Student: A tyrosine on one of the target's strands lies against several parts of this 70-residue minibinder, and I'd like to understand the site around it. The target is a GTP-binding protein from Bacillota.

Target sequence: MSRKLSELKDEDMLIVNGYDVVSKEDFLNDLEFYKNKAERVYTTTQYKANVNAEYMLEDALEREYNNMYEGWLENIEQDVTEEDIKELQNIVDRILARNESTNICYIEDEKVIVDIK

Starting binder: SPPLPVILPVETVQLPGGEYEARAVAFREDGRRVVDVNVRSARGDRRRARVVDPDDPDDVDLEALDWEPR

Here is the predicted structure of the unmutated complex.
Amino acid sequence: MSRKLSELKDEDMLIVNGYDVVSKEDFLNDLEFYKNKAERVYTTTQYKANVNAEYMLEDALEREYNNMYEGWLENIEQDVTEEDIKELQNIVDRILARNESTNICYIEDEKVIVDIK
Amino acid sequence: SPPLPVILPVETVQLPGGEYEARAVAFREDGRRVVDVNVRSARGDRRRARVVDPDDPDDVDLEALDWEPR
């Protein structure tokens, strides 16, 4: 579906021509530049980087299994607790949260109709 | 500051070694248009490439890229 530019908030992020991410406010502040160059304007949704600590641990243990005896992976996985996974998840989440903007990508959502003047 | 990357649609591409799933992002860097592409095969083979100022970021010739192992 499409959205009218006038219906968006000033802070809403747009994608122009598939690669140029700008706020509505910045788009309007530079309208002369965009007027003849903005062939494709979309609203956005965000994708935030996410790491599942349980899968991360599983991948590491499976790699180490190559050095261990048959059945070792099952044995060590039995030693892992829910509390352990929660602590690992907290550490990963803290790392990803240090610079939130580092972990954000944008996805085209709805086509924007530039309905001003 | 970090780039503001746009996630591009996932594509399937035939490369030496078989079929790969291509995931790409596009962004502006230093006034230039950049596309970073990562590919992965069903066997887990991974490669990456970067394209600077492609003629059309939505129509990059994936078979012609200078792939690096990942």
């Amino acid at each position: 579906m499409s959205r009218k530019l006038s219906e968006l908030k000033d802070e809403d992020m747009l994608i122009v021509n598939g690669y140029d991410v700008v706020s509505k406010e910045d788009f309007l502040n530079d309208l002369e530049f965009y007027k003849n160059k903005a062939e494709r304007v979309y609203t956005t949704t965000q994708y935030k980087a996410n790491v599942n600590a349980e899968y991360m641990l599983e991948d590491a243990l499976e790699r180490e299994y190559n050095n261990m005896y048959e059945g070792w992976l099952e044995n060590i996985e039995q030693d892992v607790t829910e509390e352990d996974i929660k602590e690992l998840q907290n550490i990963v989440d803290r790392i990803l949260a240090r610079n939130e903007s580092t972990n954000i990508c944008y996805i085209e959502d709805e086509k924007v109709i530039v309905d001003i003047k | 500051s970090p780039p503001l990357p746009v996630i591009l649609p996932v594509e399937t591409v035939q490369l030496p070694g078989g079929e790969y799933e291509a995931r790409a992002v596009a962004f502006r860097e230093d006034g230039r248009r950049v596309v970073d592409v990562n590919v992965r095969s069903a066997r887990g083979d991974r490669r990456r490439a970067r394209v600077v100022d492609p003629d059309d970021p939505d129509d990059v010739d994936l078979e012609a890229l200078d792939w690096e192992p990942r």

Tutor: That is the target's Tyr19, which meets the binder's Val6, Ala26, Arg28 and Arg33. Nearby, the binder's N-terminal loop forms backbone hydrogen bonds with target Tyr106, and its Asp58 pairs with target Arg40. Every structure and outcome here comes from computation, with nothing measured. Each binder mutant is compared with the incumbent, the best design so far.

Student: What happens with proline 2 to histidine plus valine 6 to phenylalanine?

Tutor: Predicted affinity is far lower. Pro2 originally rests on target Ser101 and Thr102, and Val6 on Ile15, Gly18 and Tyr19, but the mutant cannot be placed reliably. A phenyl ring may crowd the valine's space, though either mutation could be responsible.

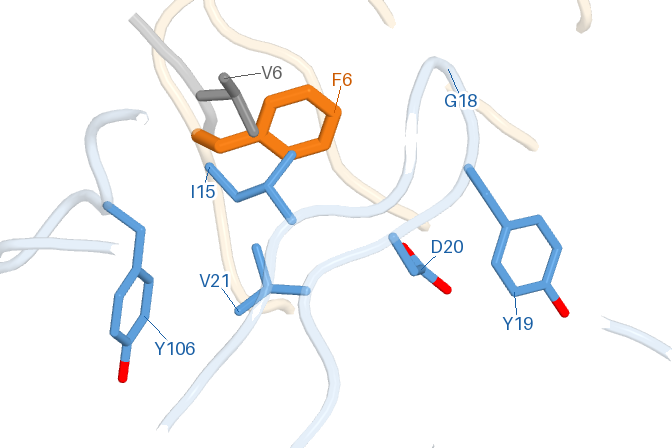
Valine 6 to phenylalanine near target Ile15, Gly18 and Tyr19, with the old side chain gray, the new one orange and target residues blue. In every panel, a dashed line is a polar contact in that particular model; a bond that most other predictions lack is treated as absent in the text.

Student: And proline 5 to serine?

Tutor: Predicted affinity is about the same, so the starting design stays. Serine gives up proline's contact with target Cys105 but keeps the hydrogen bond to Tyr106, which uses only backbone atoms. The proline ring seems dispensable.

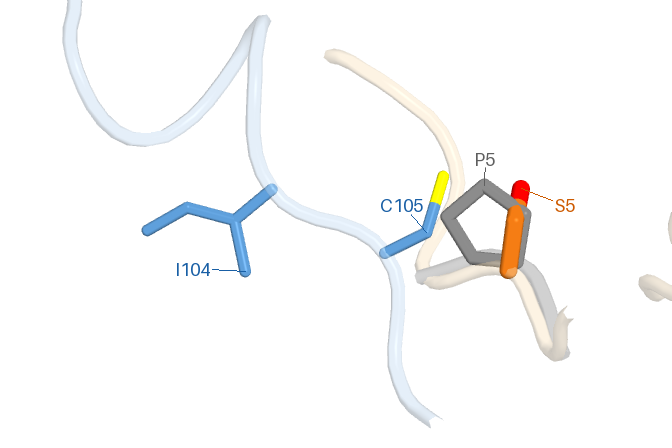
Proline 5 to serine beside target Ile104 and Cys105.

Student: What about proline 54 to valine, in a later loop?

Tutor: This mutant has higher predicted affinity and becomes the incumbent. Pro54 has no stable contact, whereas Val54 hydrogen-bonds to target Tyr19 through its backbone. Removing the ring frees a backbone NH and may let the loop settle differently. Binder Val35 also reaches Tyr19, Pro57 meets target Gly18, and Asp56 pairs with Arg40, although Val6 and Arg28 lose some packing.

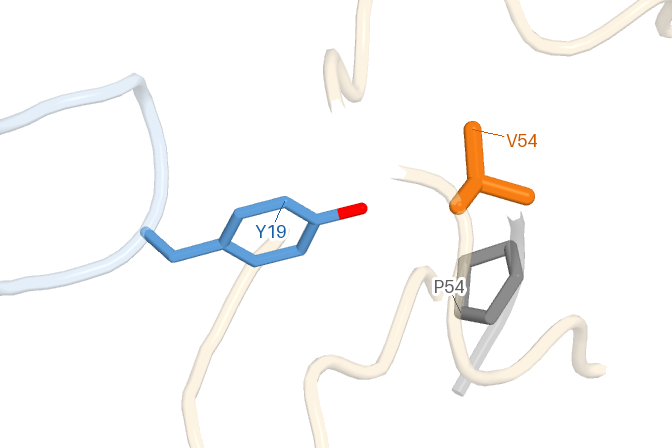
Proline 54 to valine beside target Tyr19.

Student: How does aspartate 55 to tyrosine with proline 57 to tryptophan fare?

Tutor: Much lower in predicted affinity. Both rings only graze target Tyr19, where Pro57 sits snugly against Gly18 and Tyr19. The binder's Asp56 and Asp58 also lose their salt bridges to target Arg40. The added bulk may displace this acidic loop, but I can't divide the blame.

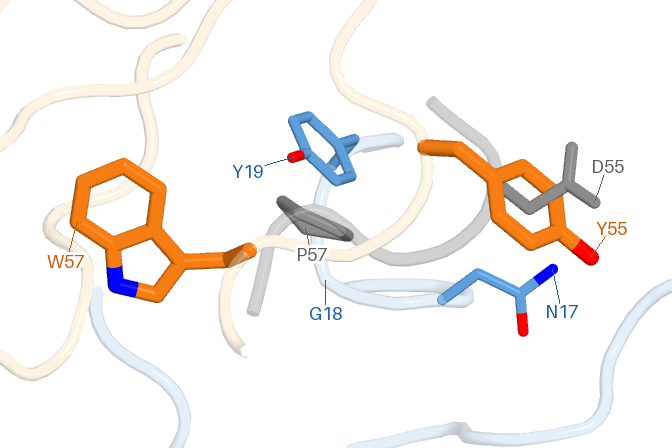
Aspartate 55 to tyrosine and proline 57 to tryptophan near target Asn17, Gly18 and Tyr19.

Student: Suppose we combine proline 2 to phenylalanine and isoleucine 7 to phenylalanine.

Tutor: Predicted affinity falls a long way. Phe2 rests on target Ser101, and Phe7 keeps isoleucine's partners, Tyr47, Cys105 and Ile107, along with the backbone bond to Tyr106. The contacts don't account for the drop.

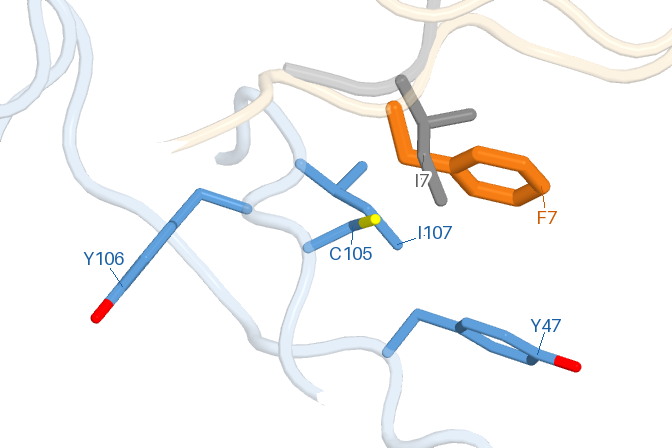
Isoleucine 7 to phenylalanine among target Tyr47, Cys105, Tyr106 and Ile107.

Student: At the same positions, proline 2 to tyrosine and isoleucine 7 to lysine?

Tutor: Predicted affinity hardly moves, and the incumbent stays. Tyr2 finds no lasting partner. Lys7 loses target Cys105 and Ile107 but retains Tyr47 and the backbone bond, perhaps laying its flexible carbon chain against the ring. Since this mutant tolerates an aromatic residue at position 2, Phe7 looks the likelier problem in the previous pair.

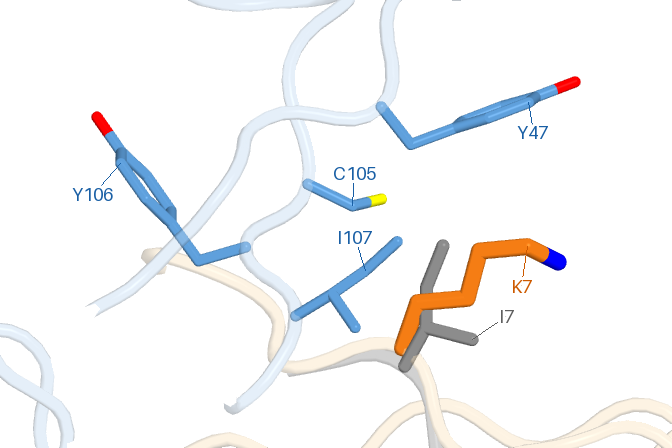
Isoleucine 7 to lysine among target Tyr47, Cys105, Tyr106 and Ile107.

Student: What does leucine 4 to lysine with isoleucine 7 to leucine give?

Tutor: Higher predicted affinity, so both are carried forward. Like the leucine it replaces, Lys4 lies against target Val21 and Tyr106, presumably using its carbon chain. Leu7 keeps Tyr47, Ile107 and the backbone bond while releasing Cys105, and binder Val6 regains target Tyr19. Leucine's different branching may fit better, but neither mutation is isolated.

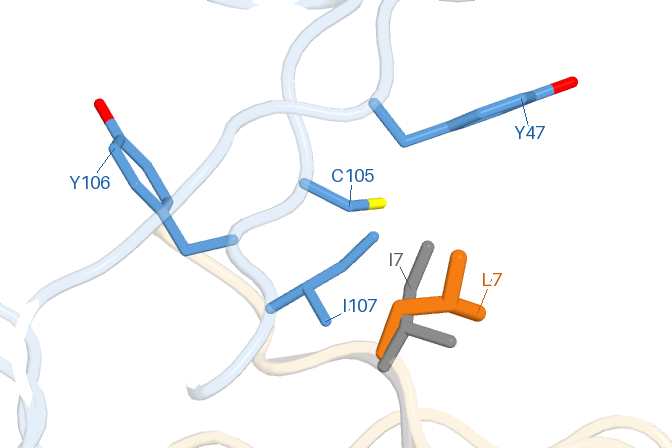
Isoleucine 7 to leucine among target Tyr47, Cys105, Tyr106 and Ile107.

Student: And proline 2 to isoleucine by itself?

Tutor: It leaves predicted affinity essentially unchanged, and Pro2 stays. Isoleucine touches target Thr102, where proline touches Ser101 as well. This end of the binder appears to contribute little.

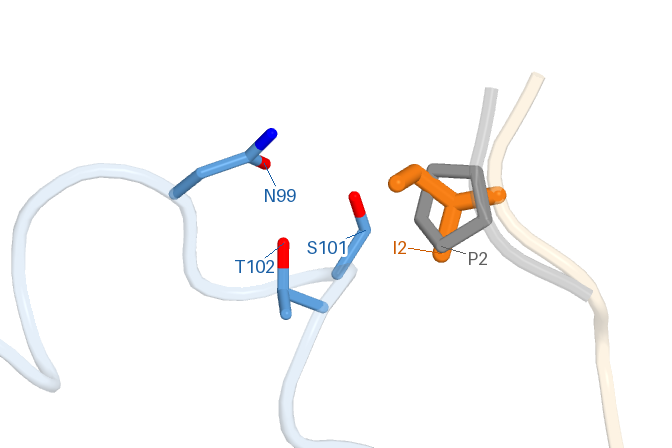
Proline 2 to isoleucine near target Asn99, Ser101 and Thr102.

Student: What about proline 5 to tyrosine together with valine 6 to isoleucine?

Tutor: Predicted affinity is higher, making this the incumbent. Ile6 keeps target Ile15 and Tyr19, and with an extra carbon also reaches Val21. Tyr5 preserves the backbone bond to Tyr106 and loses Cys105, which binder Leu7 picks up. Farther off, the backbone of binder Asp55 hydrogen-bonds to target Arg40 and Asp56 packs against it, while Asp58 loses its salt bridge. Either mutation could drive the gain.

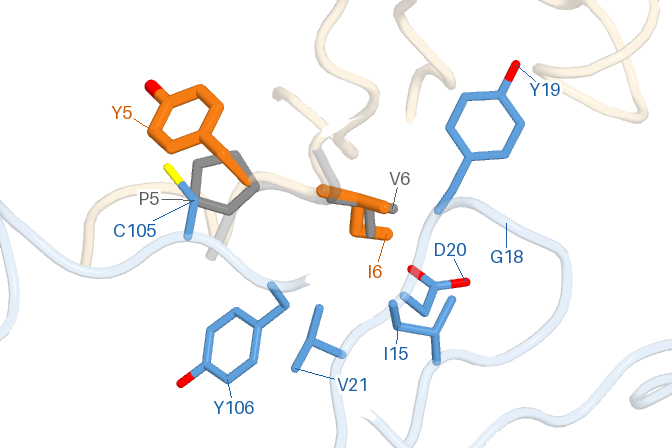
Proline 5 to tyrosine and valine 6 to isoleucine near target Ile15, Tyr19, Val21, Cys105 and Tyr106.

Student: In the binder's second strand, how does phenylalanine 27 to asparagine do?

Tutor: Its predicted affinity is lower. Either residue only brushes target Tyr19, yet the new Asp55 and Asp56 contacts with target Arg40 disappear. Phenylalanine may support the binder's own fold in a way a small polar residue cannot.

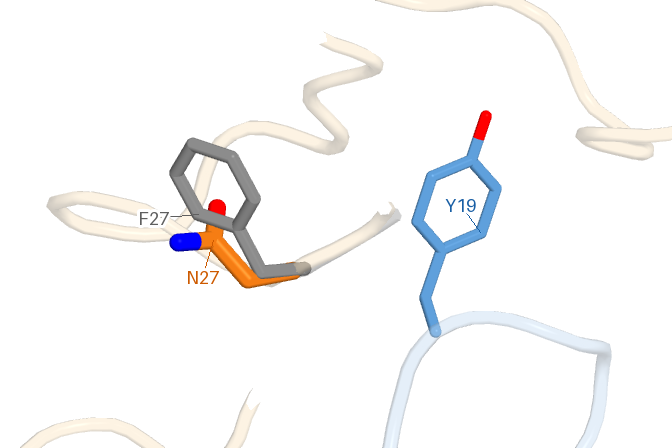
Phenylalanine 27 to asparagine near target Tyr19.

Student: Next door, alanine 26 to methionine?

Tutor: Predicted affinity is sharply lower. Methionine adds target Gly18 to alanine's contact with Tyr19, but binder Val35 loses Tyr19, and Asp55 and Asp56 loosen from target Arg40. The longer chain probably props the surfaces apart where a methyl group lets them close.

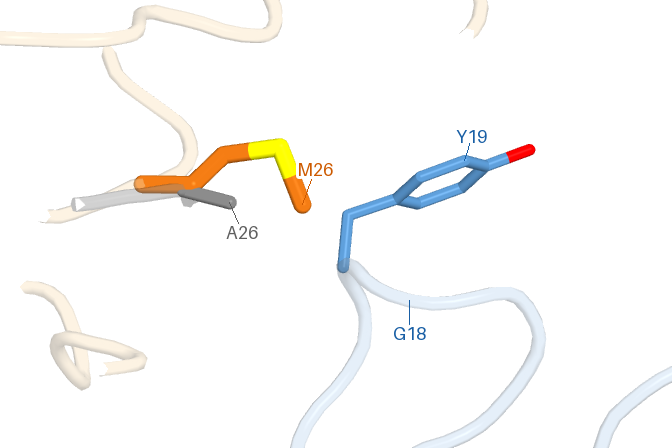
Alanine 26 to methionine beside target Gly18 and Tyr19.

Student: What comes of proline 57 to valine?

Tutor: Lower predicted affinity. Valine holds target Tyr19 but loses Gly18. Binder Asp58 regains its salt bridge to target Arg40, while the Asp55 backbone bond and Asp56 packing go. Proline's compact, rigid ring may shape the loop for those contacts.

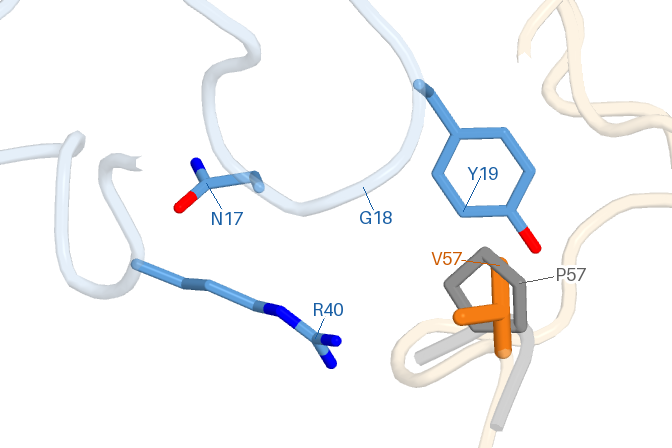
Proline 57 to valine near target Gly18, Tyr19 and Arg40.

Student: And phenylalanine 27 to tryptophan?

Tutor: Predicted affinity is lower here too. Tryptophan still scarcely meets target Tyr19, and binder Asp55 and Asp56 slacken their hold on target Arg40 as Asp58 pairs with it. With both a smaller and a larger replacement losing, I infer that phenylalanine's particular shape matters within the binder.

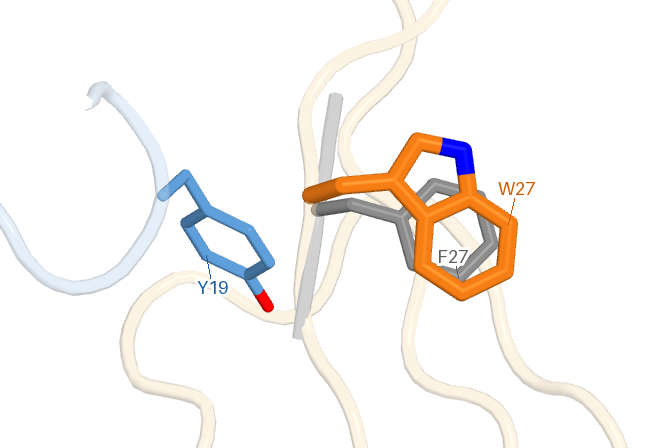
Phenylalanine 27 to tryptophan near target Tyr19.

Student: How about isoleucine 6 to tyrosine plus aspartate 56 to tyrosine?

Tutor: The pair has far lower predicted affinity, and the binder shifts position. Tyr6 gains target Gly18 and a hydrogen bond to Glu108 but abandons Tyr19 and Val21. Tyr56 lacks the charge to pair with Arg40 and finds no other partner, while binder Val35 and Val54 let go of Tyr19. Either mutation may be costly, and the new hydrogen bond doesn't compensate.

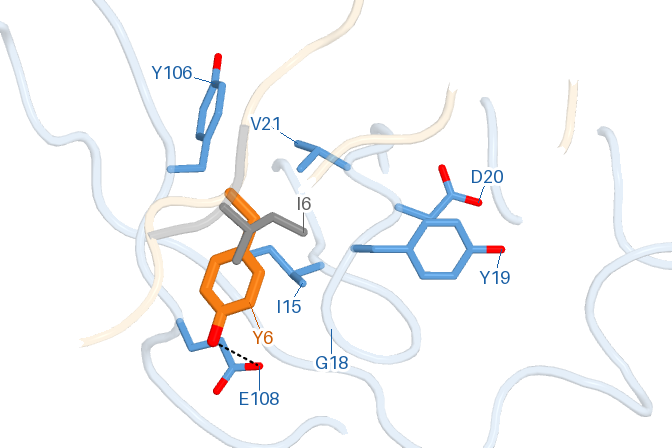
Isoleucine 6 to tyrosine near target Ile15, Gly18, Tyr19, Val21 and Glu108.

Student: What if we revert tyrosine 5 to proline, keeping Ile6?

Tutor: Predicted affinity comes out lower, so Tyr5 contributes in this background. Proline keeps the backbone bond and recovers target Cys105, but binder Leu7 loses that contact, and Asp55 and Asp56 ease away from target Arg40. Tyrosine's side chain has no clear target partner, so its benefit may be indirect. Serine's earlier neutral result suggests that merely removing proline is not enough.

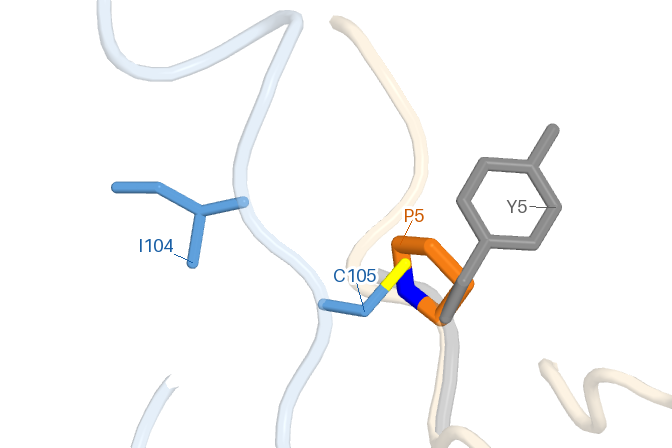
Tyrosine 5 to proline beside target Ile104 and Cys105.

Student: And arginine 33 to methionine with aspartate 56 to tryptophan?

Tutor: They give much lower predicted affinity. Met33 lies on target Tyr19 as arginine does, but Trp56 loses both the packing and the salt bridge with Arg40. Binder Val35 and Val54 also leave Tyr19. Losing the acid is a plausible cause, though the two mutations aren't separated.

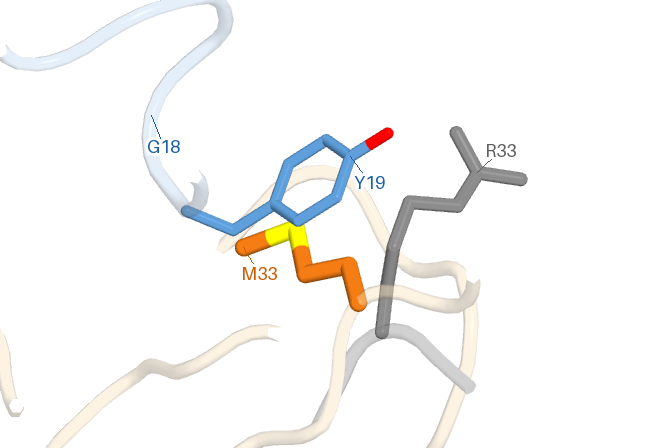
Arginine 33 to methionine beside target Gly18 and Tyr19.

Student: What does proline 57 to phenylalanine do?

Tutor: Predicted affinity is far lower. Phenylalanine loses target Gly18 and Tyr19, and even the salt bridge from binder Asp56 to target Arg40 breaks. Alongside valine and the tryptophan pair, this suggests that the position needs proline's shape and has little room for bulk.

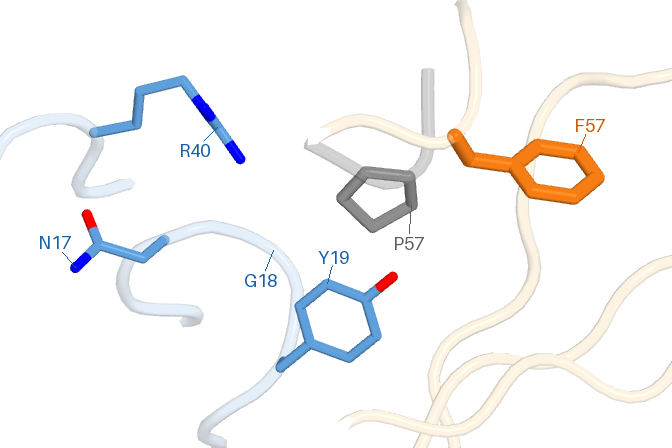
Proline 57 to phenylalanine near target Gly18, Tyr19 and Arg40.

Student: Which design is best overall?

Tutor: The incumbent carrying leucine 4 to lysine, proline 5 to tyrosine, valine 6 to isoleucine, isoleucine 7 to leucine and proline 54 to valine. Its interface is modelled with confidence, and its predicted affinity is far higher than the starting design's.

Final binder: SPPKYILLPVETVQLPGGEYEARAVAFREDGRRVVDVNVRSARGDRRRARVVDVDDPDDVDLEALDWEPR

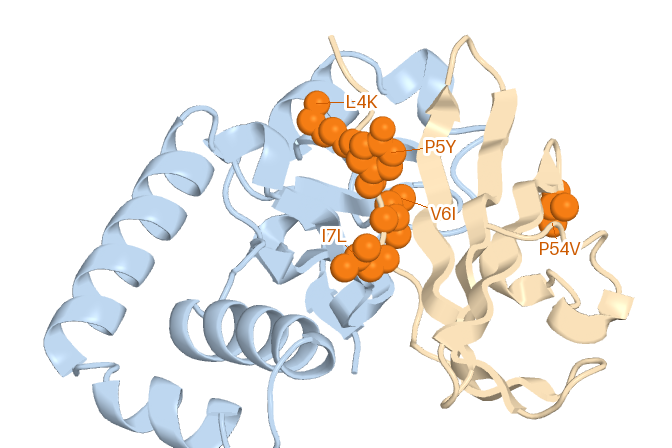
The final complex, with the target pale blue, the binder pale orange and side chains that differ from the start as orange spheres.

Student: So what does this target want from a binder?

Tutor: The predictions favor enclosing target Tyr19 with the binder's Ile6, small Ala26, Arg33, Val35 and compact Pro57, plus a backbone hydrogen bond from Val54. Phe27 seems to help from within the binder, and Arg28 pairs with target Asp20.

They also favor backbone bonds from binder positions 5 and 7 to target Tyr106, with tyrosine at 5, leucine at 7 against Tyr47 and Ile107, and lysine at 4 across Val21 and Tyr106. Binder Asp55 and Asp56 supply the negative charge that suits target Arg40.

They disfavor extra bulk at binder positions 26 and 57. Aromatic rings at 6, 7, 55 and 56 also look worth avoiding, although that evidence comes only from paired mutations.